The target was a DUF3562 domain-containing protein from Actinoplanes, and the sequence used may represent a single domain of it.

Target sequence: MRDPPVTGDAGGMSDDGKAAVSAKEAQALDHVARSVRDRYPGVPTEAIAERVRSAHQRYADARVRDFVPLLVERELMAELRASGRPS

Starting nanobody (VHH): QVQLQESGGGLVQAGGSLRLSCAASGRDLGVNILGWFRQAPGKEREFVAAVVVDIDSIYNADSVKGRFTISRDNAKNTVSLQMNSLKPEDTAVYYCAALHFKYNPPDMYEYWGQGTQVTVSS

Predicted starting complex, target first:
């Protein structure tokens, strides 16, 4: 079985619940990345993106997705604030 | 068995202010996050503001920064949302929400209030 070629999905009119939830969550995570960059401007953009991706993966099984961007933001802020953790 | 009760919603003119309150009752299960979401008709529910209780950190959505202030009253186990400079686009049902993490086994418990209507007229 072969996938048909996708020549661009210009028709965004259809309500695809899975894609819409993913797009909303992706936009919220982009806002998280911007918030973290604003707070920690010395951290490279790519490093923040990797931390967002890693934290987001930890909440892959969350039933209620509404909290996921907040949980990701909380985790990143805690990690970066505690970067000088005593040892 | 945490119950959340919102109060303070209503009708206000653009530029006005409202203060929402949320009281948690029942057994306190060590709620980790306490905050506010809102949902306008025909739109998806969106995050507004929250307090991460264990580190006492406050988070706000970009759309409300500088206008809304969340605060927690430790004495009454309540969270409040002071809403200033209200705009018609702030019209929504506002929900108090609480989240408790359990880590052995890993799970999340969420609690939602019934919602309170905020209507901002132009």
């Amino acid at each position: 079985m072969r996938d048909p070629p996708v020549t661009g999905d210009a028709g965004g009119m259809s309500d695809d619940g899975k894609a819409a939830v993913s797009a909303k969550e992706a936009q919220a995570l982009d806002h998280v990345a911007r918030s973290v960059r604003d707070r920690y401007p010395g951290v490279p953009t790519e490093a923040i993106a990797e931390r967002v991706r890693s934290a987001h993966q930890r909440y892959a099984d969350a039933r209620v997705r509404d909290f996921v961007p907040l949980l990701v933001e909380r985790e990143l802020m805690a990690e970066l604030r505690a970067s000088g953790r005593p040892s | 068995q945490v119950q959340l009760q919102e109060s303070g919603g209503g009708l206000v003119q653009a530029g006005g202010s409202l203060r929402l309150s949320c009281a948690a009752s029942g057994r306190d299960l060590g709620v980790n996050i306490l905050g506010w979401f809102r949902q306008a008709p025909g739109k998806e529910r969106e995050f507004v503001a929250a307090v991460v209780v264990d580190i006492d950190s406050i988070y706000n959505a970009d759309s409300v920064k500088g206008r809304f202030t969340i605060s927690r009253d430790n004495a009454k186990n309540t969270v409040s949302l002071q809403m200033n400079s209200l705009k018609p686009e702030d019209t929504a049902v506002y929900y108090c929400a609480a989240l408790h993490f359990k880590y052995n086994p890993p799970d999340m418990y969420e609690y939602w209030g019934q919602g309170t209507q905020v209507t901002v007229s132009s």

The site centred on a target loop, including V64 and D66, and the following helix, which carried hydrophobic F67, L70 and L71 beside charged E73 and R74. Residues are numbered sequentially along each chain, not by an antibody scheme. All structures and binding outcomes here were computed, and none was measured. Each candidate was made from, and compared with, the best design up to that point, called the reference. The first reference was the starting nanobody, which the model could not place reliably on the target.

## Candidate 1: A50G and A97R

With A50G in CDR2 and A97R in CDR3, computed binding went down. One replacement removed a methyl group and the other added a long, positive side chain, but the pose was too uncertain to implicate either.

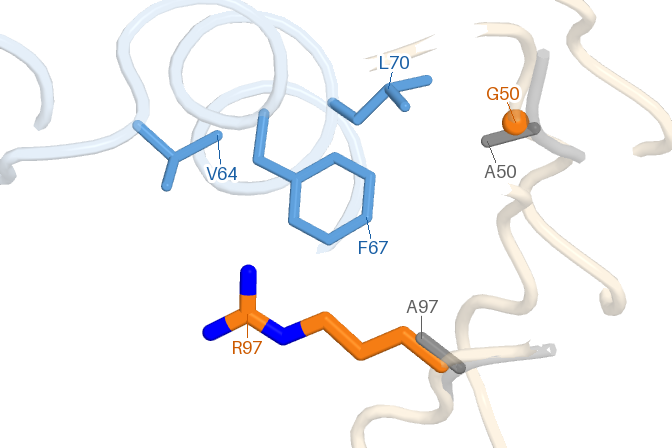
A97R and A50G near target V64, F67 and L70, with the old binder overlaid on the new pose (old side chains gray, new orange, target blue). Each close-up shows one of several predicted models, with close polar atoms joined by dashes; the discussion ignores those that don't recur across predictions.

## Candidate 2: I33W and E110W

I33W in CDR1 and E110W in CDR3 were together expected to hurt. Two large aromatic side chains still left the nanobody without a dependable placement.

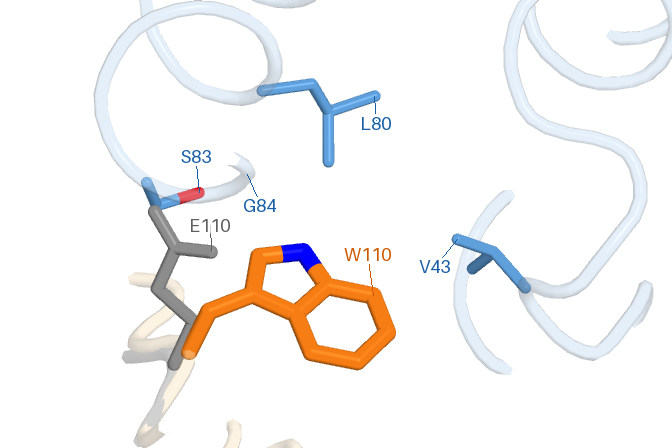
E110W near target V43, L80, S83 and G84, with the old binder overlaid.

## Candidate 3: I33V and A97Y

Pairing I33V with A97Y made binding less likely, by the model. The pair shortened a CDR1 side chain and enlarged one in CDR3, with no trustworthy contacts to explain the decline.

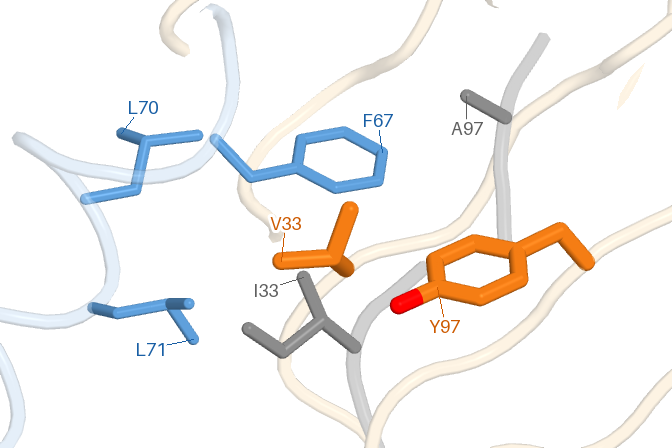
I33V and A97Y with target F67, L70 and L71.

## Candidate 4: V52L

V52L in CDR2 left computed binding about level. The side chain grew by one carbon and stayed hydrophobic, and the pose remained unresolved.

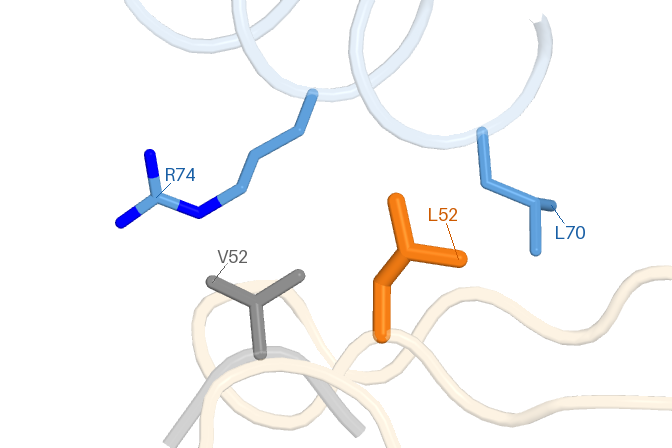
V52L with target L70 and R74.

## Candidate 5: Y59M and L99I

The nanobody replacements Y59M in CDR2 and L99I in CDR3 were expected to make little difference. A flexible chain replaced a ring and leucine gave way to its isomer, without settling the placement.

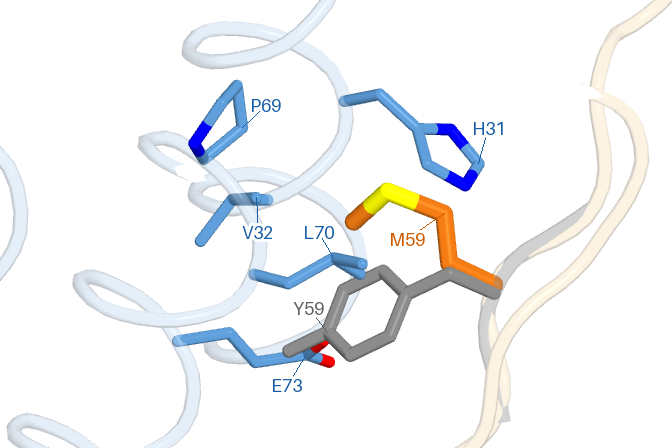
Y59M near target H31, V32, P69, L70 and E73, with the old binder overlaid.

## Candidate 6: I33W

On its own, I33W lowered computed binding. Tryptophan may have been too bulky here, although no reliable pose was available to show a clash.

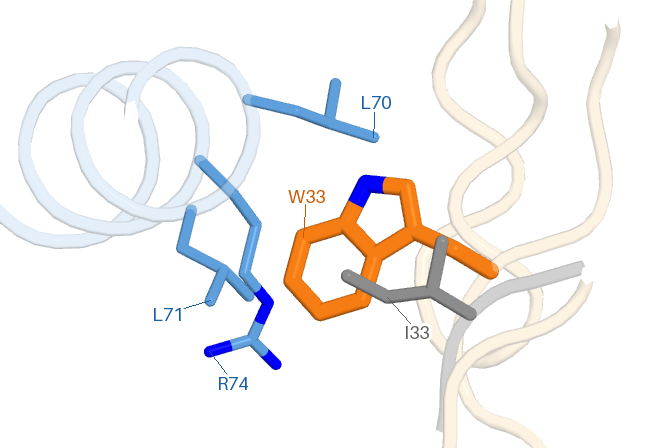
I33W with target L70, L71 and R74.

## Candidate 7: Y59N and L99D

A nanobody carrying Y59N and L99D was less likely to bind, by the model. Both replacements exchanged hydrophobic surface for small polar groups, but contacts remained uncertain. The starting design stayed the reference.

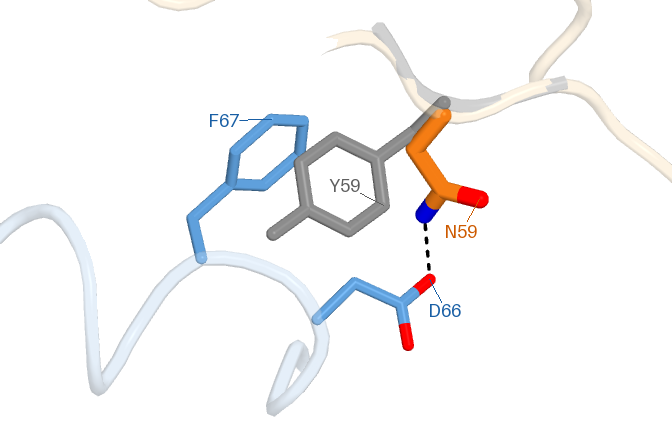
Y59N near target D66 and F67, with the old binder overlaid.

## Candidate 8: V52E and P106S

With V52E in CDR2 and P106S in CDR3, computed binding went up sharply. A credible pose emerged, in which nanobody E52 lay against target R74 and formed a salt bridge with it. Neither valine nor leucine could have supplied that negative charge. Nanobody S106 made no consistent target contact, but removing proline may have freed the loop, so the gain could not be assigned to either replacement. Both were carried forward.

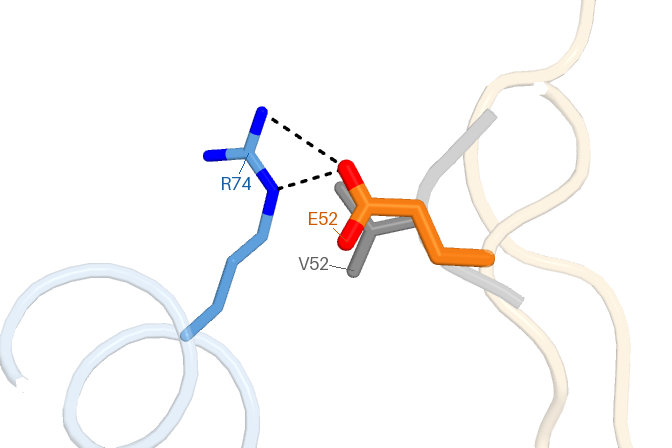
V52E with target R74.

## Candidate 9: F101D and E110L

The CDR3 pair F101D and E110L was expected to hurt considerably. In the reference, nanobody F101 rested against target R74 and nanobody E110 against target V64. Although aspartate could in principle pair with arginine, the candidate lost its reliable pose altogether.

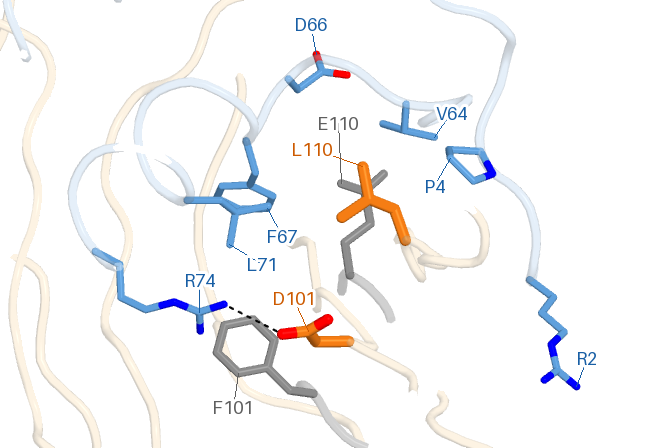
E110L and F101D with target R2, P4, V64, D66, F67, L71 and R74.

## Candidate 10: F101H

F101H reduced computed binding. Histidine only grazed target R74, suggesting that the smaller, more polar ring covered the arginine less well than phenylalanine had. A new contact between nanobody I33 and target F67 did not compensate.

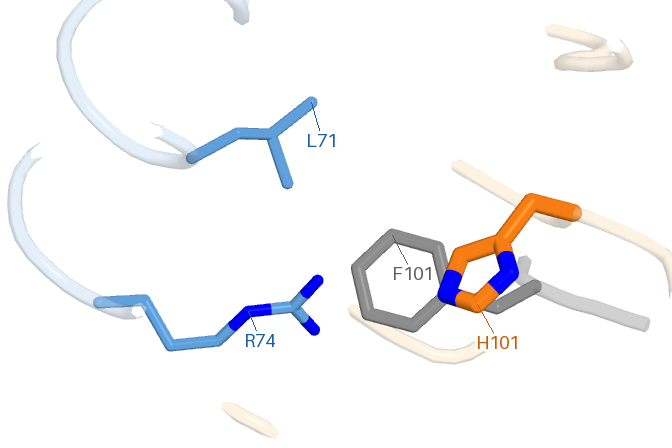
F101H with target L71 and R74.

## Candidate 11: L99Y and E110I

L99Y with E110I made binding less likely, by the model. Nanobody Y99 kept leucine's contacts with target F67 and L71 but lost V64. Nanobody I110 retained target V64 and, like I33, newly reached target F67. Additional hydrophobic contact with F67 was therefore no guarantee of a predicted gain.

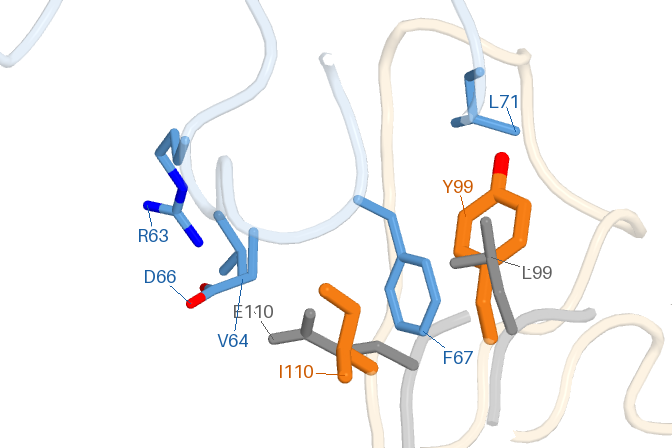
L99Y and E110I with target R63, V64, D66, F67 and L71.

## Candidate 12: I33F

I33F was expected to help, and it entered the reference. Where isoleucine had met only target L70, phenylalanine spanned F67, L70, L71 and R74. Nanobody E110 also gained a hydrogen bond to the backbone of target D66, while nanobody F101 lost contact with R74. The ring probably covered this largely hydrophobic helix face more fully. Bulk alone seemed insufficient, since tryptophan had lowered computed binding, albeit before V52E and P106S were present.

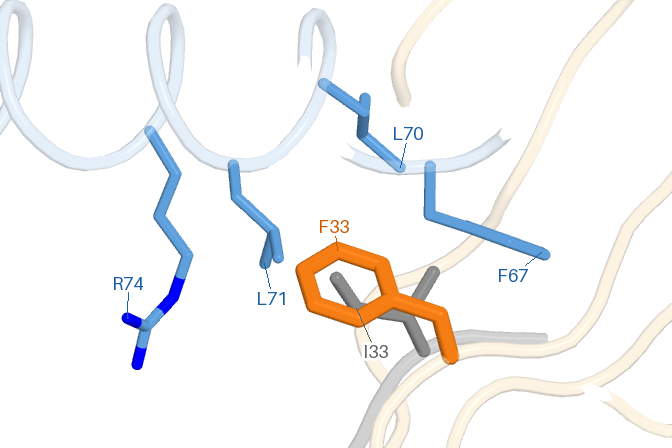
I33F with target F67, L70, L71 and R74.

## Candidate 13: F33I and A97L

After the reversion F33I together with A97L, computed binding fell steeply. Nanobody position 33 again reached only target L70, while L97 touched target F67 as alanine had. Contacts shifted elsewhere too: nanobody F101 regained target R74, but L99 lost target L71, and M108 exchanged target Y59 and V64 for F67. Losing the ring probably contributed, although the share due to A97L was not isolated.

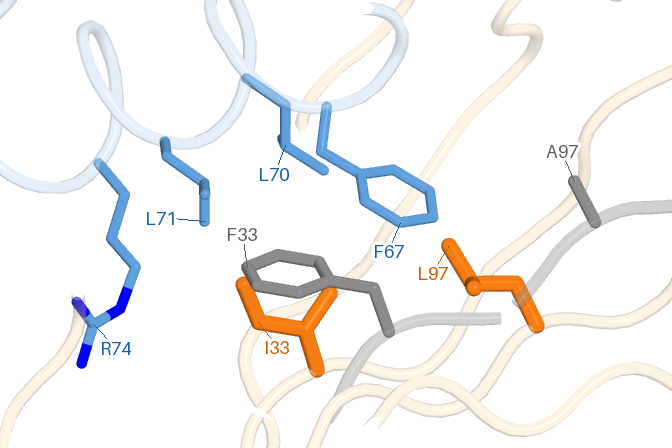
F33I and A97L with target F67, L70, L71 and R74.

## Candidate 14: L99K and M108I

L99K and M108I, both in CDR3, made binding far less likely, by the model. Nanobody L99 had lain against target F67 and L71, and M108 against target Y59, V64 and L71, but the candidate could not be placed with confidence. A lysine charge among hydrophobic residues was a plausible cause, though the branched isoleucine might also have fitted poorly.

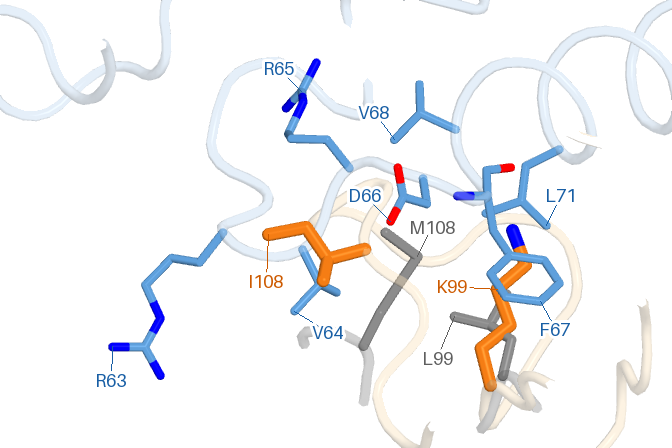
M108I and L99K overlaid on the earlier pose, with target R63, V64, R65, D66, F67, V68 and L71.

## Candidate 15: P105L and M108F

Combining P105L and M108F in CDR3 was expected to hurt substantially. Proline had sat against target Y59, which leucine scarcely reached. Nanobody F108 kept target L71 and traded Y59 and V64 for A62. Meanwhile, nanobody E110 lost its packing against target F67 and its hydrogen bond to the D66 backbone, suggesting that added bulk or the loss of proline's rigidity had displaced the loop.

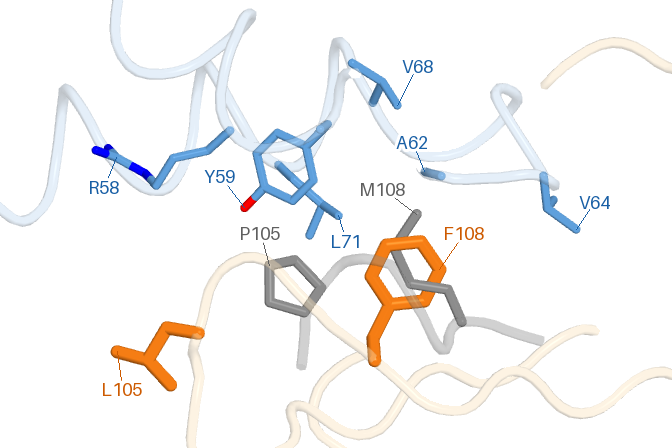
M108F and P105L with target R58, Y59, A62, V64, V68 and L71.

## Candidate 16: D54A and M108L

D54A in CDR2 with M108L raised computed binding, and both were carried forward. Nanobody L108 contacted target A62 and L71, giving up methionine's contacts with Y59 and V64, and nanobody P105 additionally reached target R58. Phenylalanine at 108 had touched the same residues, so those partners alone did not explain the gain. The smaller leucine may have fitted more easily. Position 54 had no persistent contact before or after, but removing its charge could also have mattered.

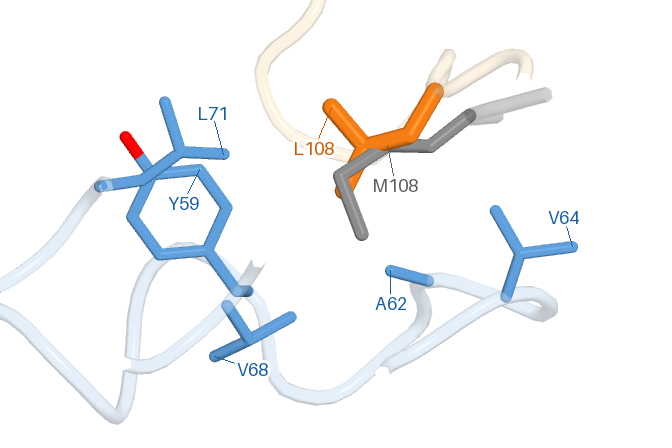
M108L with target Y59, A62, V64, V68 and L71.

## Candidate 17: E110Q

E110Q left computed binding essentially unchanged and was not retained. Glutamine preserved the contacts with target V64 and F67 and the hydrogen bonds to the D66 and F67 backbone. It also removed a negative charge near D66 and added a hydrogen bond to that residue. These apparently favorable changes did not explain the flat result.

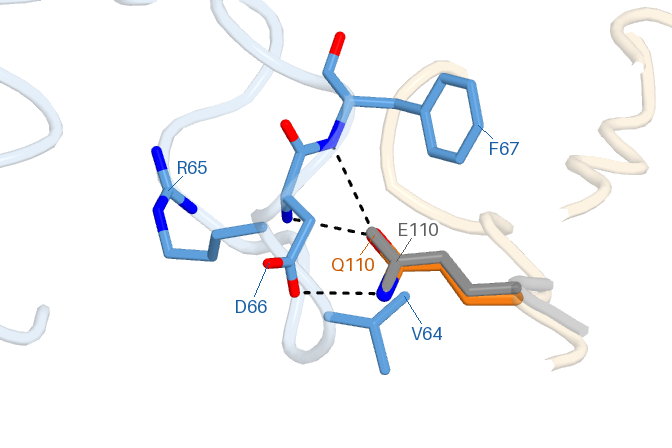
E110Q with target V64, R65, D66 and F67.

## The resulting design

Candidate 16 was the best overall, carrying I33F, V52E, D54A, P106S and M108L. By the model it was far more likely to bind than the starting nanobody, although its interface was predicted with only moderate confidence.

Final sequence: QVQLQESGGGLVQAGGSLRLSCAASGRDLGVNFLGWFRQAPGKEREFVAAVEVAIDSIYNADSVKGRFTISRDNAKNTVSLQMNSLKPEDTAVYYCAALHFKYNPSDLYEYWGQGTQVTVSS

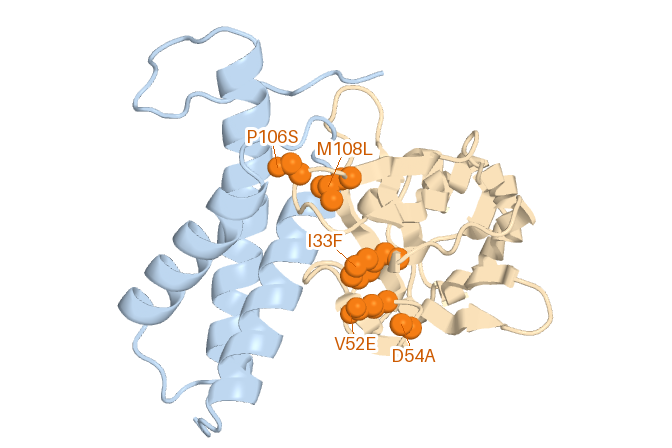
The whole final complex, with the target pale blue, the nanobody pale orange and side chains differing from the start as orange spheres.

The predictions favored hydrophobic cover for target F67, L70 and L71, with an acidic partner for R74. On the nanobody, this meant phenylalanine at 33 and 101, leucine at 99 and 108, and glutamate at 52. Nanobody P105 lay against target R58 and Y59, and S106 now touched target D61. At 110, either glutamate or glutamine could hydrogen-bond to the target backbone. Unvaried framework residues also contributed: F37 and F47 extended the hydrophobic cover, while R45 and D62 formed salt bridges with target D66 and R34, respectively.

The predictions disfavored histidine at nanobody position 101 and, in the starting design, tryptophan at 33. Candidates with charged residues at 99, larger residues at 97, hydrophobic residues at 110, or P105L with M108F also fared worse, but these cautions were less certain because each came from paired replacements.